User: The surface this minibinder covers is a patch of short strand segments and neighbouring loops on 6-carboxy-5,6,7,8-tetrahydropterin synthase from Pseudomonadota.

The target sequence is: MTAIYTMKVVTDFAAAHALRDYPGDCARVHGHNWKVEVEVRASALNDIGMGMDFKDIKAATKDIIGKLDHQHLNEIPPFDRLNPTAENIAAHLFAELKTRLNNDVIRVQQVTLWETERACVSYTETNTVETV

The starting binder, 80 residues long, is: MVEEFKKLFKKFKDDEEKLQRLNDAVFLYYLALRKYYKKYAKGGENAEEIEEELEELKELIDEVLEQKDEVRRRNYERQQ

Predicted starting complex, target first:
């Protein structure tokens, strides 16, 4: 049997954004408390039986979101060009986490970003398996 | 300006929409003051006073957003 472990860490940040070319209230600068859920997979455990220490996942996440926290996202690359939608923010966080955390046994699996208490986007990347 | 925002926060504590509008205003003021600070005041004579105000505004942003989310949760539960 091959076991896969999924570790999940939750954190948040406050940021304002405005959606370019949106015909509603989100076109104005609007602040949210963004909740970030990070899921990391481990295919093996270390010598003390851990996949990846939750502290390390949280620290990497906080390093990335610390650059976004209390900012106007529209002024921060890539969102100075790319609309700072929940989808695009989630994809950005995923890419940054992957760079910091992935290795032979650890894989960033998913980022879930809550724009409000009731609405979220989950971003994941799967293998591009044999397209038939 | 922080004191006026705090008065409005107390007044709007149970109104999700007004809390959102208040937070947007506080956020905009914070961003403007921070840009002014970085461009004109950092390292200057009044730098510490502006830094303290910036920190108070950051805290207020967090407090207003948390209260807004709490009010939103209560409103959702009443609709169930």
């Amino acid at each position: 049997m091959t076991a896969i472990y999924t570790m999940k860490v939750v954190t948040d940040f406050a940021a304002a954004h405005a959606l370019r070319d949106y015909p509603g209230d989100c076109a104005r600068v609007h602040g949210h408390n963004w909740k970030v859920e990070v899921e990391v997979r481990a295919s093996a455990l270390n010598d003390i039986g851990m996949g990846m220490d939750f502290k390390d996942i949280k620290a990497a996440t906080k390093d990335i979101i610390g650059k976004l926290d209390h900012q106007h996202l529209n002024e921060i690359p890539p969102f100075d060009r790319l609309n700072p939608t929940a989808e695009n923010i989630a994809a950005h966080l995923f890419a940054e986490l992957k760079t910091r955390l992935n290795n032979d046994v650890i894989r960033v699996q998913q980022v879930t970003l809550w724009e409000t208490e009731r609405a979220c986007v989950s971003y994941t990347e799967t293998n591009t398996v044999e397209t038939v | 300006m922080v004191e006026e925002f705090k008065k409005l926060f107390k007044k709007f504590k149970d109104d999700e929409e007004k809390l959102q509008r208040l937070n947007d205003a506080v956020f905009l003021y914070y961003l403007a003051l921070r840009k002014y600070y970085k461009k004109y005041a950092k390292g200057g004579e009044n730098a510490e006073e502006i830094e303290e105000e910036l920190e108070e505004l950051k805290e207020l942003i967090d407090e207003v957003l948390e209260q807004k989310d709490e009010v939103r949760r209560r409103n959702y539960e009443r609709q169930q």

How does it sit there?

Model: Its second and third helices lie across the target's Ala14 to Ala16, Val29 to Asn33, His70 to His72 and Thr116 to Arg118. Every structure and outcome here is a computed prediction, not a laboratory measurement.

User: Binder Phe27, in the second helix, rests against target Ala14, Ala15, Ala16, Gly31 and His70. Is p.Phe27Met a tighter or looser binder than the start?

Model: Looser, by prediction, and with no reliable pose. Flexible methionine probably cannot replace a flat ring lying over such small residues.

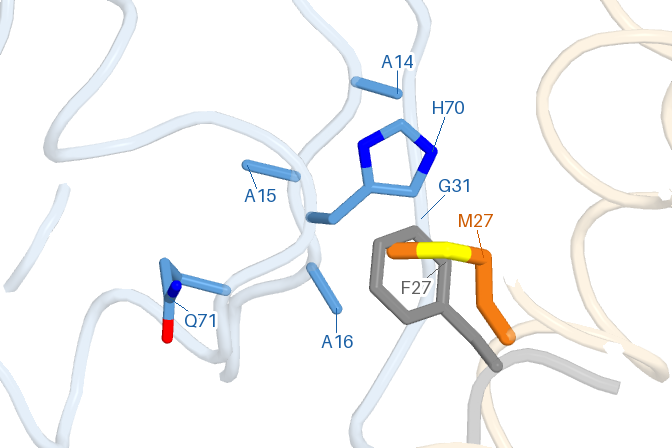
The p.Phe27Met edit by target Ala14 to Ala16, Gly31 and His70, with the old side chain gray, the new one orange and target residues blue. The close-ups each come from a single predicted structure, whose polar contacts are dashed; the text counts only contacts that most of the models share.

User: How would you categorise p.Phe27Val, at the same spot?

Model: As affinity-reducing in the model, again without a trustworthy placement. Valine is also hydrophobic but much smaller, suggesting that size and shape matter here. Phe27 stays.

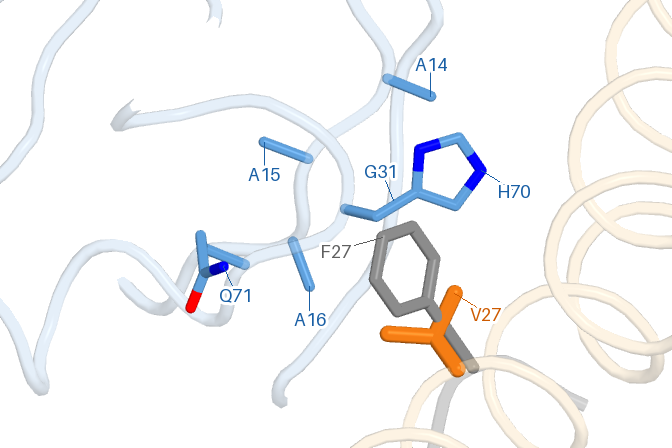
The p.Phe27Val edit by target Ala14 to Ala16, Gly31 and His70.

User: Binder Asp69, in the third helix, touches the similarly charged target Glu117. Is p.Asp69Tyr enhancing, neutral or detrimental?

Model: Predicted to be detrimental, so Asp69 remains. The binder's position becomes uncertain, leaving no contacts to interpret. Tyrosine removes the like charge but may be too bulky.

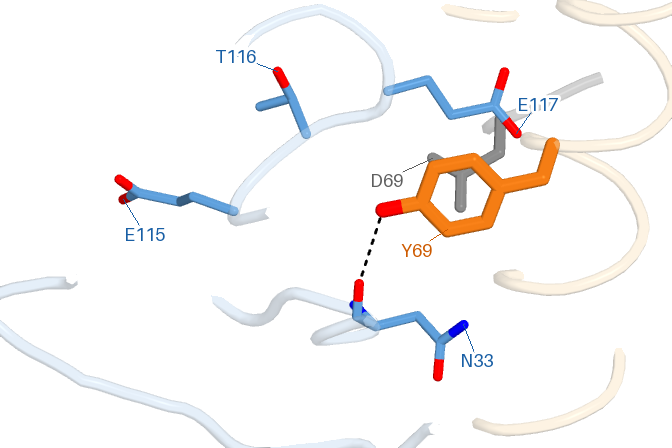
The p.Asp69Tyr edit near target Asn33 and Glu115 to Glu117.

User: Binder Ile61, in that helix too, leans on target His70. Which way, if any, would p.Ile61Asn move binding?

Model: Downward, in the prediction, and no convincing complex emerges. Polar asparagine plausibly gives the histidine ring poorer support, and it is less suited to a helix. Ile61 is retained.

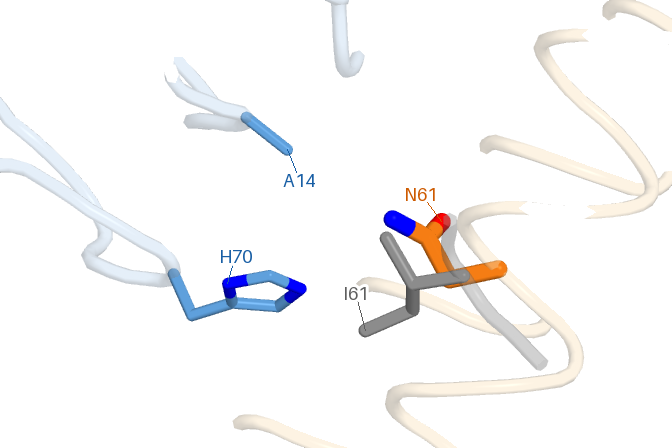
The p.Ile61Asn edit near target Ala14 and His70.

User: Binder Gln20, in the second helix, hydrogen-bonds to the backbone of target Gly31. Is the p.Gln20Thr variant tighter or looser?

Model: Neither; predicted affinity roughly matches the start. The shorter threonine keeps no consistent contact, so that bond appears dispensable. The edit is not adopted.

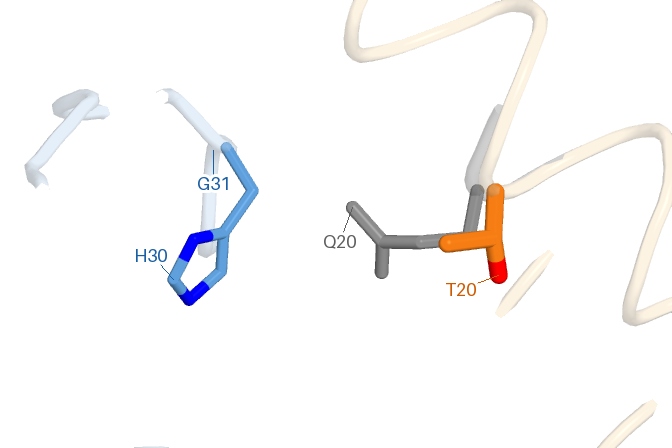
The p.Gln20Thr edit near target His30 and Gly31.

User: Binder Leu28, further along, touches target Val29. Which category fits p.Leu28Asn?

Model: Affinity-neutral, as modelled. Asparagine still touches Val29 and adds a hydrogen bond to its backbone, perhaps compensating for the lost hydrophobic surface. The start remains the running best.

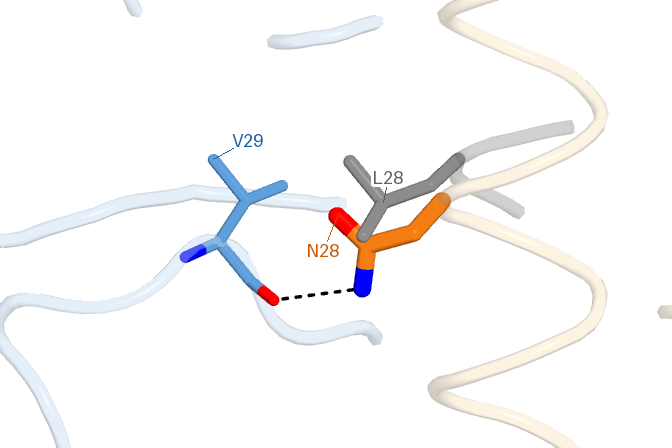
The p.Leu28Asn edit beside target Val29.

User: Binder Leu31, a turn later, sits against target Gln71 and His72. How do you classify p.Leu31Phe?

Model: Strongly enhancing for predicted affinity, and it becomes the running best. The ring keeps both neighbours and reaches target Ala16, probably filling space that leucine leaves open. Elsewhere, binder Arg72 now meets target Thr116, while binder Lys35 loses its salt bridge to target Glu75.

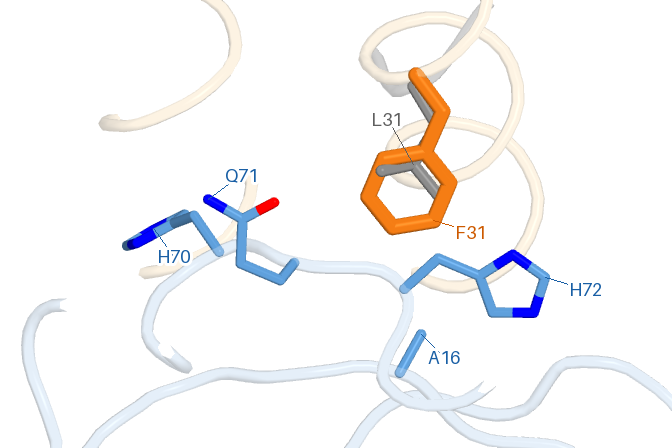
The p.Leu31Phe edit among target Ala16 and His70 to His72.

User: Binder Arg72, in the third helix, now touches target Thr116. In what direction would p.Arg72Glu move binding?

Model: Upward, by prediction, and it joins Phe31 in the running best. Glutamate lies against target Glu117 and hydrogen-bonds to its backbone, while binder Leu65 gains contact with target Ala14. The backbone bond may explain the gain, and a negative charge may suit nearby target Arg118.

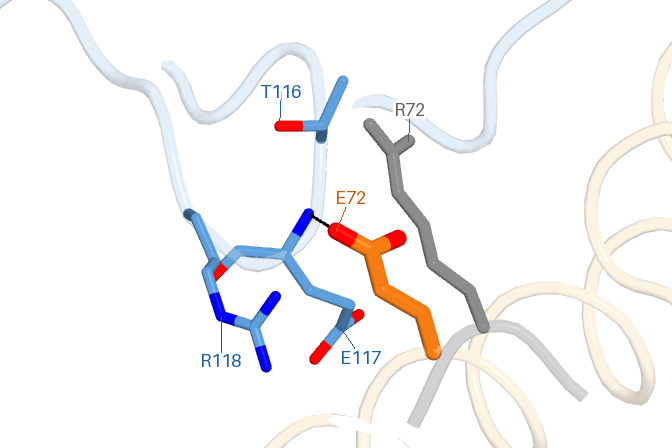
The p.Arg72Glu edit beside target Thr116, Glu117 and Arg118.

User: Binder Leu65, in the third helix, covers target Ala14, His32 and Asn33. Is p.Leu65Glu tighter or looser than the running best?

Model: Much looser, the model predicts, so it is dropped. Glutamate hydrogen-bonds to the backbones of His32 and Asn33 but leaves Ala14. Binder Asn23 and Lys68 gain bonds to target Gly31, binder Asp69 bonds to Asn33, and binder Phe27 leaves target His70. Partly burying a charge probably costs more than these bonds repay.

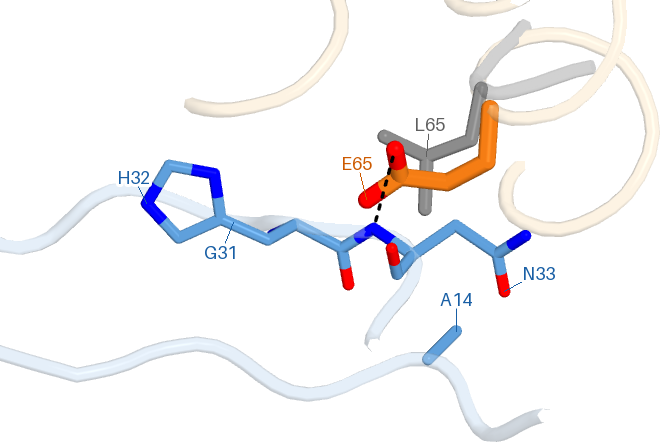
The p.Leu65Glu edit near target Ala14 and Gly31 to Asn33.

User: Binder Arg73, also in the third helix, forms a salt bridge with target Glu117. How would you categorise p.Arg73Val?

Model: Computed to be affinity-neutral, so Arg73 stays. Valine still touches Glu117, and binder Glu72 gains a hydrogen bond to target Thr116. The salt bridge may be worth little, or the new bond may offset its loss.

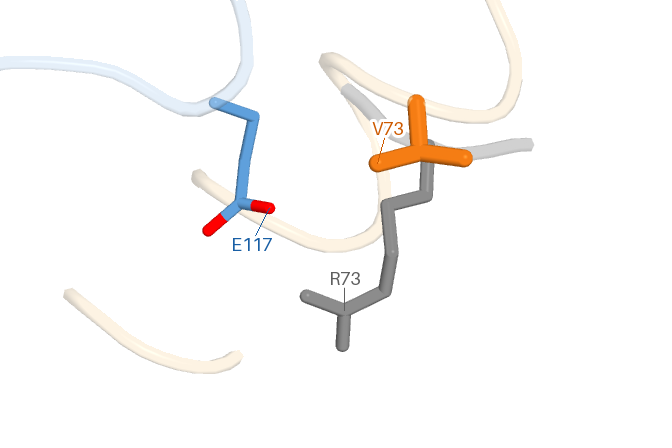
The p.Arg73Val edit beside target Glu117.

User: Back at binder Leu65, over target Ala14, His32 and Asn33, what class is p.Leu65Gly?

Model: Neutral in the prediction, and not carried forward. The glycine backbone hydrogen-bonds to Asn33, as does binder Asp69, while binder Phe27 leaves target His70. Since leucine can go at little cost, glutamate's penalty likely comes from what it introduces.

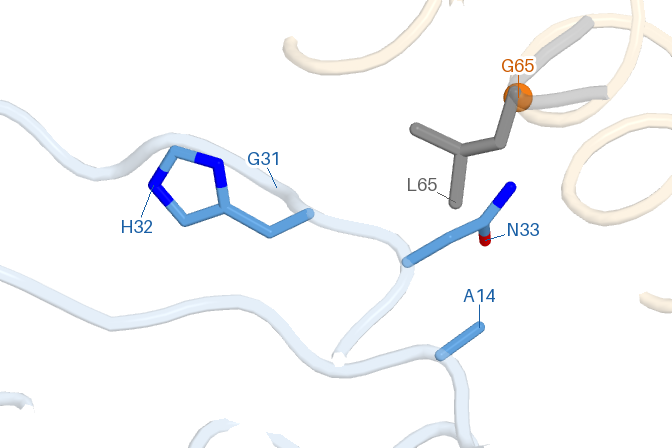
The p.Leu65Gly edit near target Ala14 and Gly31 to Asn33.

User: Binder Asp62, a turn earlier, hydrogen-bonds to target His70. Where would p.Asp62Ser move binding?

Model: It is expected to stay put, and Asp62 is kept. Serine preserves the hydrogen bond, and binder Lys35 regains its salt bridge with target Glu75. A negative charge seems unnecessary here.

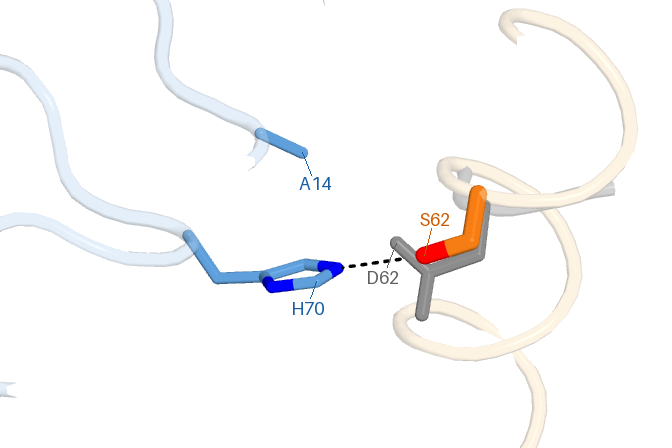
The p.Asp62Ser edit near target Ala14 and His70.

User: Binder Asn23, in the second helix, only grazes target Gly31. Is p.Asn23Val tighter or looser?

Model: Tighter, as predicted, making it the running best, with Phe31 and Glu72 retained. Valine likewise just brushes Gly31, and binder Phe27 loses contact with target His70. The contacts do not explain the gain.

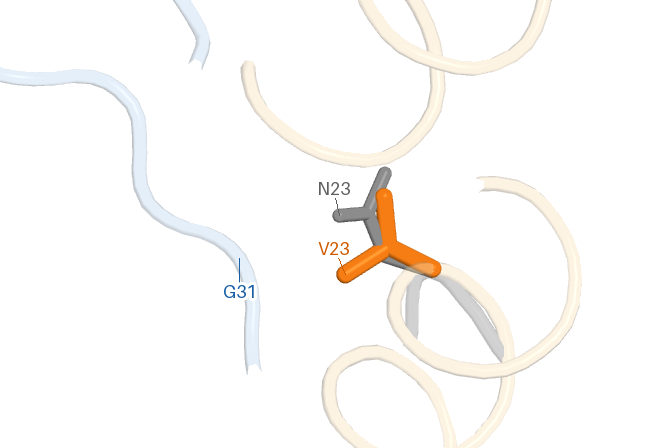
The p.Asn23Val edit near target Gly31.

User: Returning to binder Asp62 and its bond to target His70, what category is p.Asp62Glu?

Model: Affinity-neutral by computation, so the running best is unchanged. Glutamate touches His70 without the hydrogen bond and approaches the like charge of the target's own Asp69. Even that bond therefore looks optional.

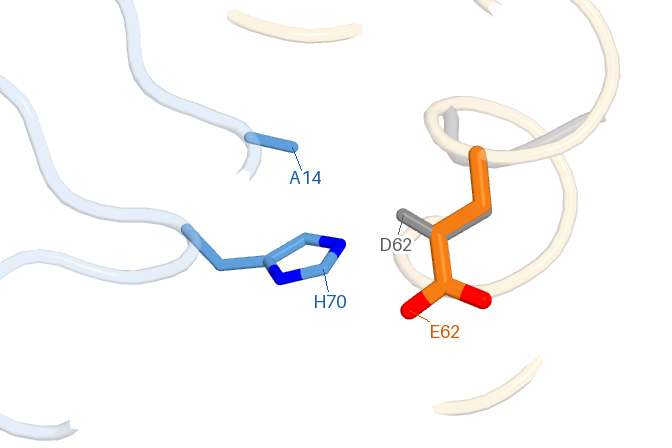
The p.Asp62Glu edit near target Ala14 and His70.

User: Binder Asp24, in the second helix, contacts target His30 and hydrogen-bonds to the backbone of target Gly31. How do you classify p.Asp24Tyr?

Model: Severely detrimental to predicted affinity, so Asp24 stays. Tyrosine gives up both interactions and settles on target Val29, which binder Leu28 no longer touches. The ring probably removes a polar anchor while crowding its neighbour.

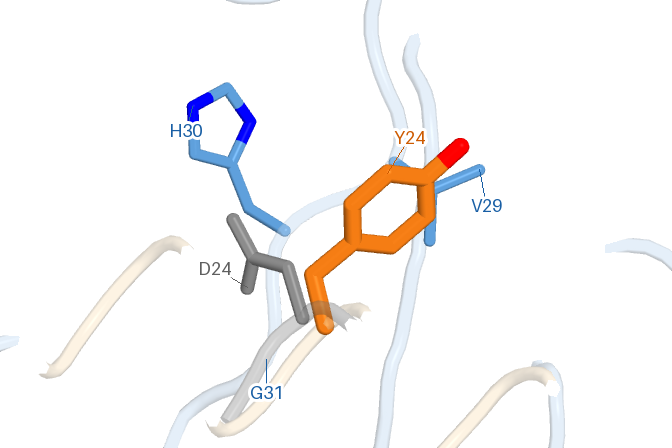
The p.Asp24Tyr edit by target Val29, His30 and Gly31.

User: With binder Leu65 still against target Ala14, His32 and Asn33, which way would p.Leu65Met move binding?

Model: Downward, in the model, and Leu65 remains. Methionine keeps His32 and Asn33 but trades Ala14 for target Gly31, and binder Glu72 loses its bond to the backbone of target Glu117. Given that glycine is tolerated, longer side chains may fit awkwardly and shift the helix.

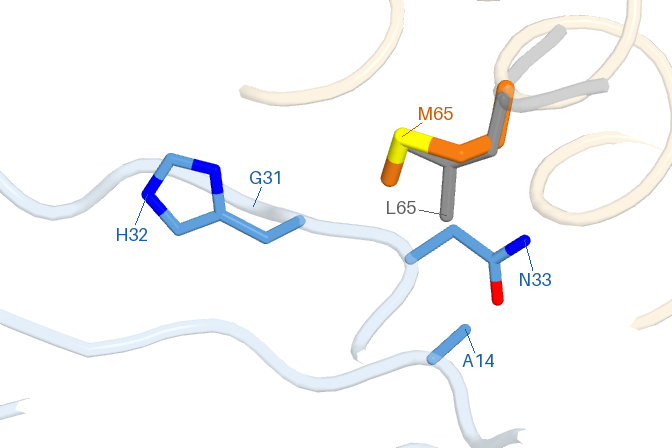
The p.Leu65Met edit near target Ala14 and Gly31 to Asn33.

User: Binder Tyr76, late in the third helix, lies against target Arg118. Is p.Tyr76Trp tighter or looser?

Model: Neither; modelled affinity is about the same, and Tyr76 is kept. Tryptophan also lies against Arg118, so either ring seems an adequate partner for the arginine.

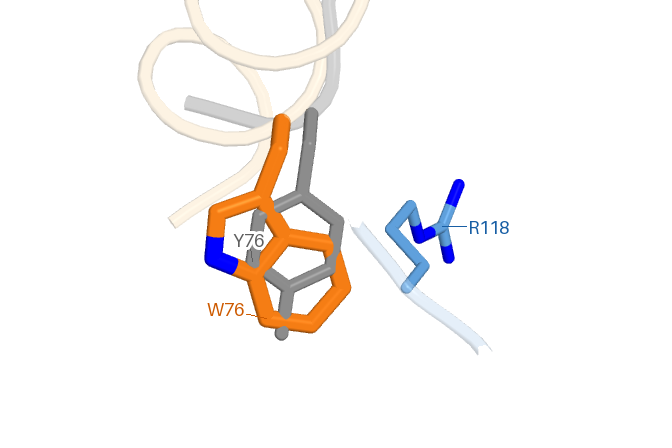
The p.Tyr76Trp edit beside target Arg118.

User: Which design is best overall?

Model: The one combining p.Leu31Phe, p.Arg72Glu and p.Asn23Val. It is predicted to bind far better than the start, with a confidently modelled interface in which binder Glu72 also forms a salt bridge with target Arg118.

Its sequence is: MVEEFKKLFKKFKDDEEKLQRLVDAVFLYYFALRKYYKKYAKGGENAEEIEEELEELKELIDEVLEQKDEVERRNYERQQ

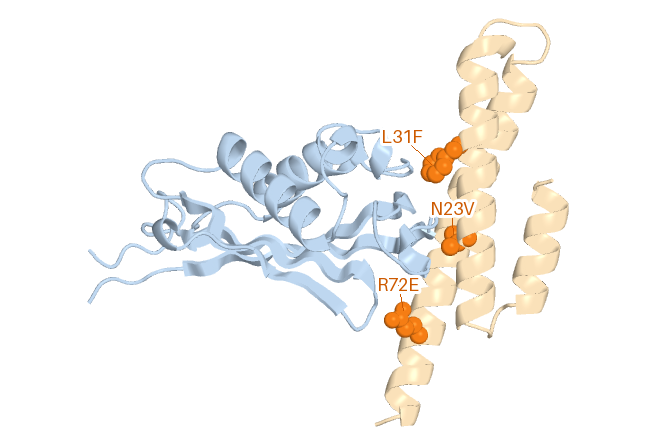
The whole final complex, with the target pale blue, the binder pale orange and side chains that differ from the start as orange spheres.

User: What does this target want from a binder?

Model: The predictions favor aromatic rings at binder positions 27 and 31: Phe27 over target Ala14 to Ala16 and Gly31, and Phe31 against target Ala16, Gln71 and His72. They also favor small, polar Asp24 at target His30 and Gly31, hydrophobic Ile61 against target His70, and Glu72 at target Glu117 and Arg118. Valine is preferred to asparagine at binder position 23, for unclear reasons. Binder Arg34 and Lys58 bond to target His70 in both the starting and final designs, but their importance is untested.

Binder positions 20, 28, 62, 73 and 76 tolerate the replacements tried, and position 65 accepts leucine or glycine. The predictions argue against methionine or valine at 27, asparagine at 61, tyrosine at 24 or 69, and glutamate or methionine at 65, even where such an edit adds hydrogen bonds.